Designing a minibinder against ribonuclease H

Our target is ribonuclease H from Chlorobium limicola: MKKRVTIYTDGACSGNPGRGGWGALMMYGTVNRELSGYEPATTNNRMELTAAIEGLDALKEPCVVDLYSDSAYLVNALNQGWLKRWTTNNWTTSAKKSVENIDLWKKILKLVTLHQVTFHKVKGHSDNPFNNRCDELARQAIKNNS

We start from this minibinder: MSEEEEAVIEKFLASLVKPLTPEEEARLIGELKRHGFTLTYEDIAEAYEQAVESGRKRYTDEEFTALARRIAEALR

Here is the predicted structure of the unmutated complex.
């Protein structure tokens, strides 16, 4: 039986490009684990992807995962089949442009092949205390490295 | 894709960065139709998320959804 883990993630960036941070909250039973990190020159979308990658990468074995993110960028790619399509069309959007952040998308693809991940869209900065905690972790990472 | 078709796609992608007036939207839709583009809601959403960084979005999620559905319906 695979373990069932809940992961909340969030990314933040003070510019485009600019100082970025990410946060992840991993929950298994009554045990919680917080992760965060900083990037000096990045984008908001890259931090959203990085948060998910780092959360999934921290798993020590294949899991069933419910991953929550306020990023339409991340969640739509997984839930509307964009990522799968990109692997068959040489990483090209329907507007005939090259997909951005292919390096990070390839990491996500490997992780969702290893784990059984369901992606859930959450409204950012709402009543959700777990998403709010991830936002705080991301912003604190930026502050601690300014 | 022809040079004319490329120009229409570039106008479409530019429209994802900043809001259009109703008149500009109608002209864009007309250009897309004239060149035979059949963009679905999913095509438009993908282009938007790839072209517009989260911190630079000029539409709320609701505003974008309404726009994307209007364009997709018009091109059906």
């Amino acid at each position: 039986m695979k373990k069932r883990v809940t992961i909340y993630t969030d990314g933040a960036c003070s510019g485009n490009p600019g100082r970025g941070g990410w946060g992840a909250l991993m929950m298994y039973g009554t045990v919680n684990r917080e992760l965060s990190g900083y990037e000096p020159a990045t984008t908001n979308n890259r931090m959203e992807l990085t948060a998910a990658i780092e959360g999934l990468d921290a798993l020590k074995e294949p899991c069933v995962v419910d991953l929550y993110s306020d990023s339409a960028y991340l969640v739509n790619a997984l839930n509307q089949g964009w990522l799968k399509r990109w692997t068959t069309n040489n990483w090209t959007t329907s507007a005939k442009k090259s997909v951005e952040n292919i390096d990070l998308w390839k990491k996500i693809l490997k992780l969702v092949t290893l784990h059984q991940v369901t992606f859930h869209k959450v409204k950012g900065h709402s009543d959700n205390p777990f998403n709010n905690r991830c936002d705080e972790l991301a912003r604190q990472a930026i502050k601690n490295n300014s | 894709m022809s040079e004319e078709e490329e120009a229409v796609i570039e106008k479409f992608l530019a429209s994802l960065v900043k809001p259009l007036t109703p008149e500009e939207e109608a002209r864009l839709i007309g250009e897309l139709k004239r060149h035979g583009f059949t963009l679905t809601y999913e095509d438009i959403a993908e282009a938007y998320e790839q072209a517009v960084e989260s911190g630079r979005k000029r539409y709320t999620d609701e505003e974008f959804t309404a726009l994307a559905r209007r364009i997709a319906e018009a091109l059906r």

All the structures and binding outcomes that follow are computed rather than measured.

1. We begin with E10D and A47I. The binder's Glu10, in helix 1, forms a salt bridge with target Lys97, while Ala47, in helix 3, grazes target Ala95. The pair is likely an improvement. Asp10 keeps the bridge, and Ile47 rests against target Ser94 and Ala95. Elsewhere, binder Ser54 shifts its hydrogen bond from target Asn45 to Asn44, and binder Gln50 loses its bond to target Glu100. Fuller packing at 47 may explain the gain, though neither swap is tested alone. This design becomes the parent sequence.

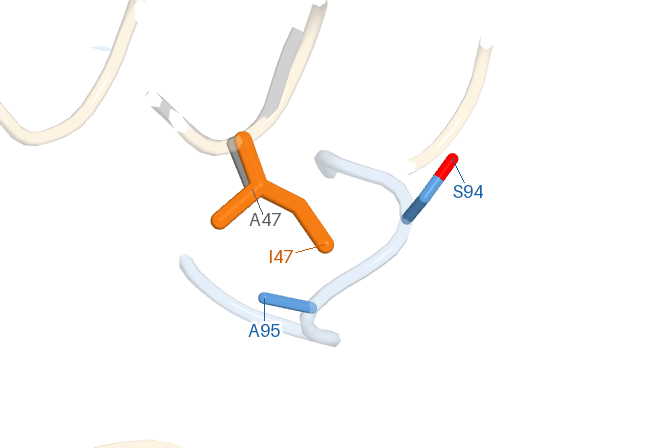
A47I, with the old side chain gray, the new one orange, and target Ser94 and Ala95 blue. Each close-up shows one of several predicted models, with close polar atoms joined by dashes; only those that persist from model to model count as bonds in the text.

2. Next come E46A and S54T. Binder Glu46, in helix 3, lies against target Trp82, Trp86 and Thr93, pairs with Arg85, and hydrogen-bonds to Trp86 and Ser94. Ser54, in a binder loop, bonds to target Asn44. The predicted outcome is a large loss of affinity. No reliable bound structure emerges, plausibly because alanine offers neither glutamate's charge nor its reach.

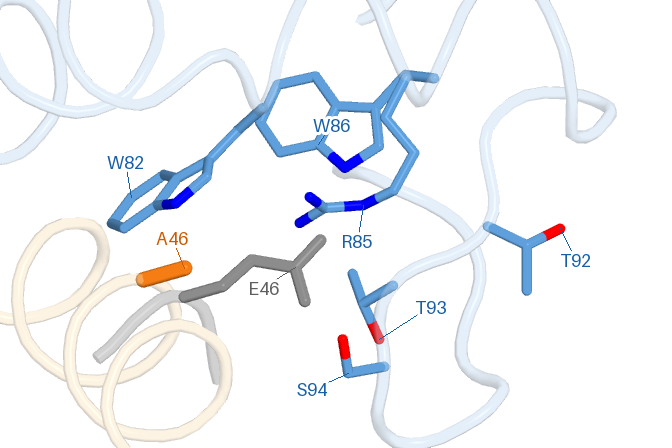
E46A, overlaid on the parent's pose, near target Trp82, Arg85 and Trp86.

3. Now take D10Y, E49F and Q50L. Binder Asp10 pairs with target Lys97. On helix 3, Glu49 meets target Ala72, Tyr73 and Trp82, and Gln50 meets target Trp86 and Thr93. After these swaps, the binder is predicted to hold on far more loosely than the parent sequence does. Its placement is uncertain, but aromatic neighbors may not be enough to compensate for removing these polar groups.

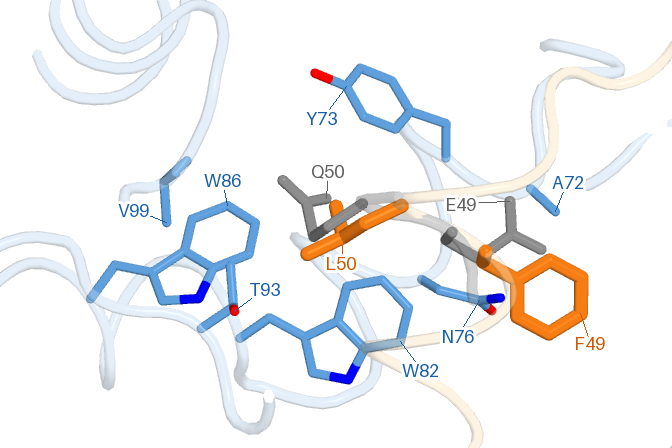
Q50L and E49F near target Tyr73, Trp82 and Trp86.

4. This round combines M1V, E49K and R56Y. The binder's Met1 touches target Lys96, Glu49 sits against target Ala72, Tyr73 and Trp82, and loop residue Arg56 brushes target Asn16. The combination is likely a major setback. The new contacts cannot be read with confidence. Reversing the charge at 49, near a target surface carrying several basic residues, is one possible cause.

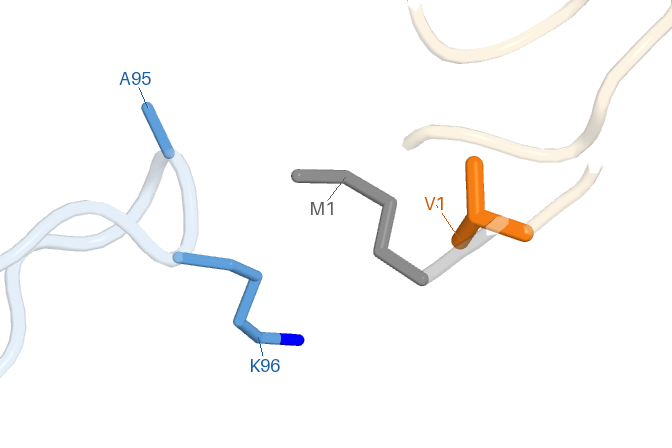
M1V, overlaid on the parent's pose, beside target Ala95 and Lys96.

5. E42V, E46Q and I47V all fall in the binder's helix 3. Glu42 skims target Gln80 and Trp82, Glu46 makes its network around target Arg85, and Ile47 covers target Ser94 and Ala95. Here the prediction is a steep drop in affinity, without a dependable pose. Glutamine keeps roughly glutamate's shape, so charge may matter at 46, although either valine could contribute.

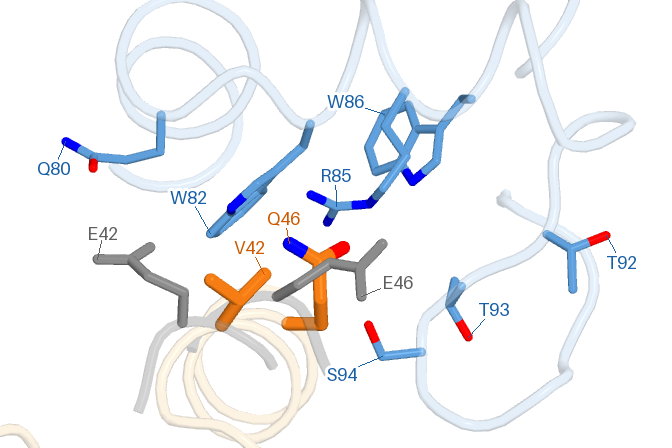
E46Q and E42V, overlaid on the parent's pose, near target Gln80, Trp82 and Arg85.

6. Consider D10S, I47R and R56I. Binder Asp10 bridges to target Lys97, Ile47 contacts target Ser94 and Ala95, and Arg56 just reaches target Asn16. With these swaps, the modelled grip is much looser than that of the parent sequence. The binder finds no clear position. Perhaps removing an acid and adding arginine suits the target's lysine-bearing loop poorly.

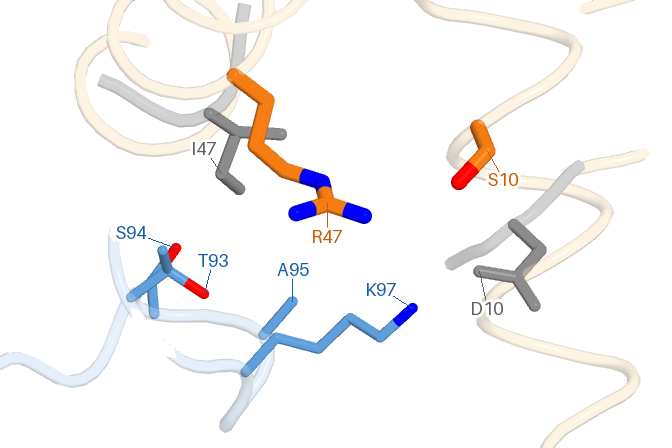
I47R and D10S near target Ser94, Ala95 and Lys97.

7. We turn to D43N and E46R. Binder Asp43, in helix 3, touches and hydrogen-bonds to target Ser94, while Glu46 pairs with target Arg85. These swaps are likely a severe setback. No trustworthy complex results. Both acids are gone, and Arg46 would probably repel the target arginine that glutamate attracts.

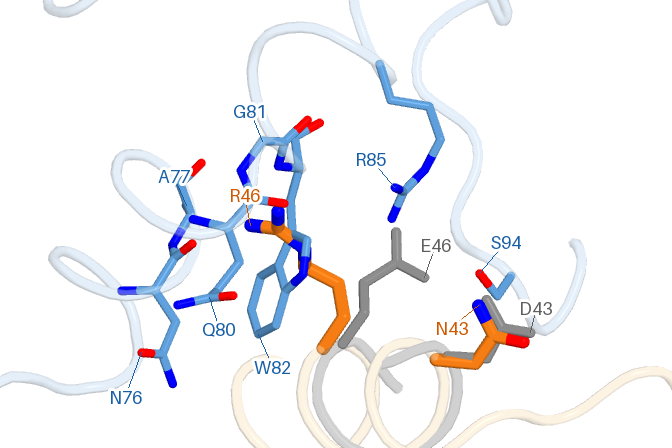
E46R and D43N, overlaid on the parent's pose, with target Trp82, Arg85 and Ser94.

8. Next are E42L, E49R and E53M. Binder Glu42 lightly contacts target Gln80 and Trp82, and Glu49 lies on the patch around target Tyr73. Glu53, in the binder's loop, touches target Asn16 and hydrogen-bonds to Asn45. The computed outcome is a large loss of affinity, with the pose unresolved. Losing negative charge, or the bonds to Asn45, could be responsible.

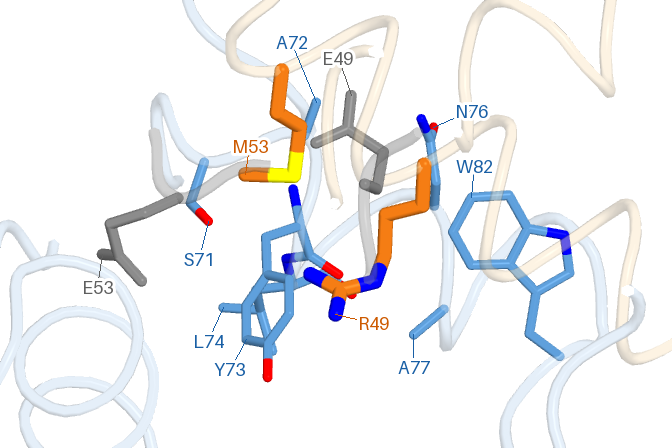
E49R and E53M, overlaid on the parent's pose, with target Ala72, Tyr73 and Trp82.

9. E46P and E49D change the binder glutamates that both lean on target Trp82. Afterward, the binder is expected to hold the target far less tightly than the parent sequence does. We have no firm structure to inspect. Proline probably disturbs helix 3 besides removing the salt bridge, and aspartate may fall short of target Tyr73.

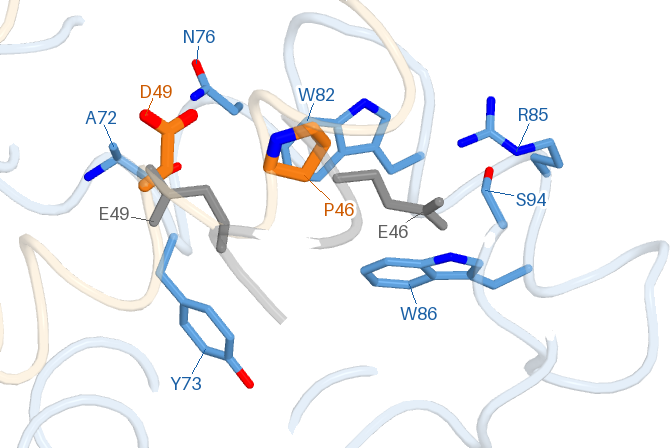
E46P and E49D, overlaid on the parent's pose, near target Tyr73, Trp82 and Arg85.

10. Now come I9V, I47L and E53Y. Binder Ile9, in helix 1, grazes target Ala95 and Lys97, Ile47 rests on target Ser94 and Ala95, and Glu53 bonds to target Asn45. This set is likely a big step backward, and the binding geometry is uncertain. Bulky tyrosine at 53 is the natural suspect, though the two conservative swaps are not cleared.

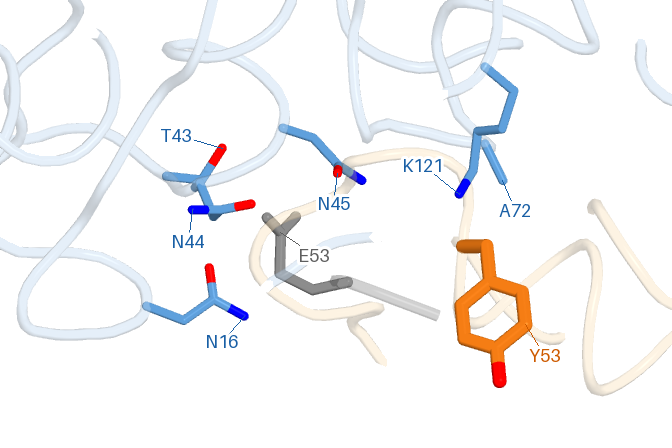
E53Y, overlaid on the parent's pose, near target Asn16, Asn44 and Asn45.

11. This round makes D10E, I47A and R76Q. Binder Asp10 pairs with target Lys97, Ile47 meets target Ser94 and Ala95, and the binder's terminal Arg76 has no lasting contact. The predicted result is a sharp loss of affinity. Glu10 retains the bridge, but Ala47 scarcely reaches Ala95, and binder Ser54 loses its bond to target Asn44. That suggests packing at 47 matters. However, the contacts do not explain why the loss exceeds the first round's gain, and R76Q may contribute.

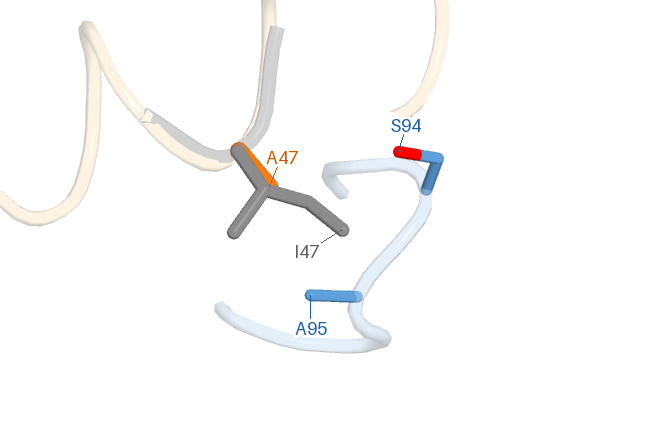
I47A beside target Ser94 and Ala95.

12. Take D10L, E42A and E46I. The binder's Asp10 and Glu46 pair with target Lys97 and Arg85 respectively, and Glu42 brushes target Gln80 and Trp82. After these swaps, the predicted hold is much weaker than that of the parent sequence. No convincing pose appears, plausibly because hydrocarbon side chains cannot replace either salt bridge.

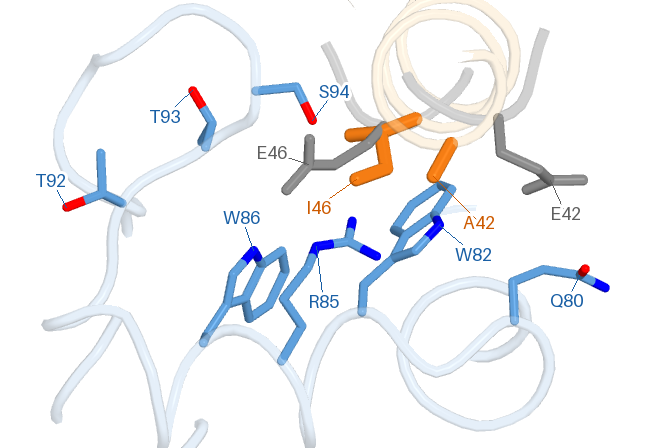
E46I and E42A, overlaid on the parent's pose, near target Gln80, Trp82 and Arg85.

13. We move to E49R, E53R and S54A. Binder Glu49 lies against target Ala72, Tyr73 and Trp82, while Glu53 and Ser54 bond to target Asn45 and Asn44 respectively. The trio is likely a serious setback. The binder cannot be placed reliably. Two charge reversals and a missing hydroxyl may undo this polar part of the interface.

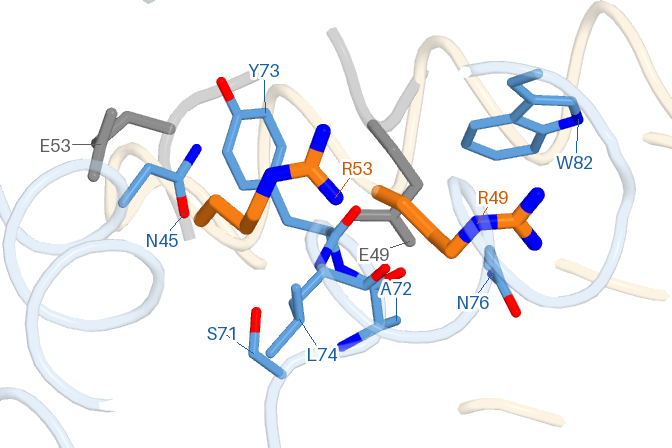
E53R and E49R, overlaid on the parent's pose, with target Asn45, Tyr73 and Trp82.

14. Here we have E42S, D43L and Q50K. Binder Glu42 skims target Gln80 and Trp82, Asp43 bonds to target Ser94, and Gln50 touches target Trp86 and Thr93. The expected outcome is a heavy loss of affinity, with no settled pose. The lost hydrogen bond or the shift toward positive charge could account for it.

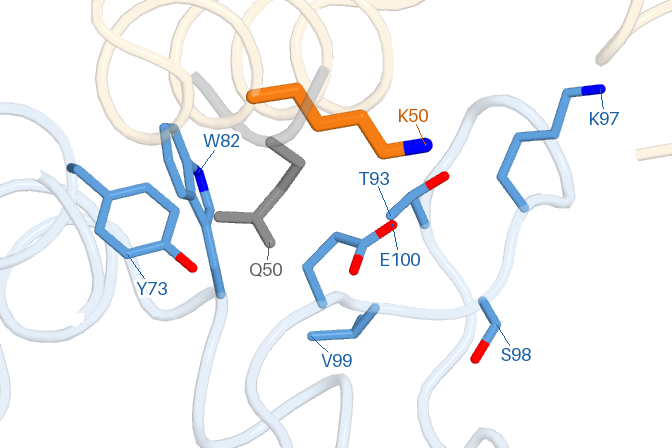
Q50K, overlaid on the parent's pose, near target Thr93, Lys97 and Glu100.

15. Now consider E6R and E46A. Binder Glu6, in helix 1, has no consistent partner, whereas Glu46 engages target Arg85 and its neighbors. With this pair, the binder is modelled to hold on far more loosely than the parent sequence does. Its position is again unclear. Alanine at 46 is shared with round 2, which points to that swap without isolating it.

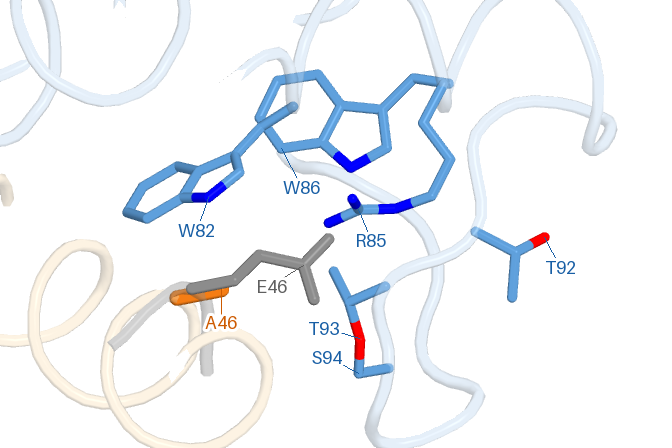
E46A, overlaid on the parent's pose, near target Arg85, Trp86 and Ser94.

16. Next come I47M, E53D and R56N. Binder Ile47 rests on target Ser94 and Ala95, Glu53 touches target Asn16 and bonds to Asn45, and Arg56 grazes target Asn16. The combination is likely a large improvement. Met47 keeps the same partners, and Asn56 remains marginal. Asp53 nestles against target Asn44 and Asn45, bonding to both backbones and the Asn45 side chain. Binder Ser54 gains bonds to Asn45, and binder Gln50 regains its bond to the backbone of target Glu100. The shorter acid may seat the loop more snugly, but the swaps share the credit, and all three are kept.

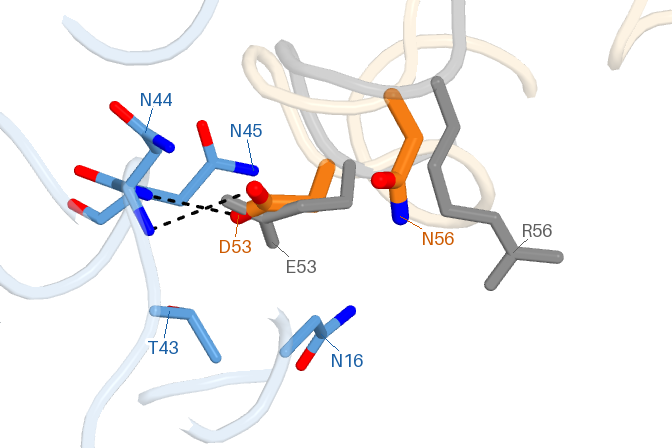
E53D and R56N near target Asn16, Thr43, Asn44 and Asn45.

The best design comes from round 16 and is predicted to bind far better than the start. It carries E10D, A47M, E53D and R56N: MSEEEEAVIDKFLASLVKPLTPEEEARLIGELKRHGFTLTYEDIAEMYEQAVDSGNKRYTDEEFTALARRIAEALR

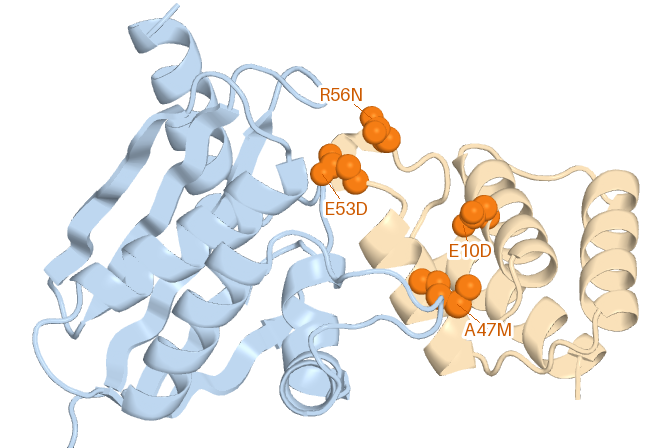
The whole final complex, with the target pale blue, the binder pale orange, and side chains that differ from the start as orange spheres.

So what does this target want? The predictions favor an acidic face on the binder's helix 3, centered on Glu46, which pairs with target Arg85 and bonds to Trp86 and Ser94. Around it they favor binder Asp43 for target Ser94, and binder Glu49 and Gln50 against the target's aromatic residues. Position 47 appears to suit a sizable nonpolar side chain, methionine or isoleucine, over target Ser94 and Ala95. On the flanks, they favor an acid at binder position 10 for target Lys97, and the short, polar Asp53 and Ser54 for target Asn44 and Asn45.

The predictions argue against replacing binder Glu46 or Glu49, putting bulky residues at 53, or adding positive charge to this face. Since every round changes several residues together, these preferences remain inferences.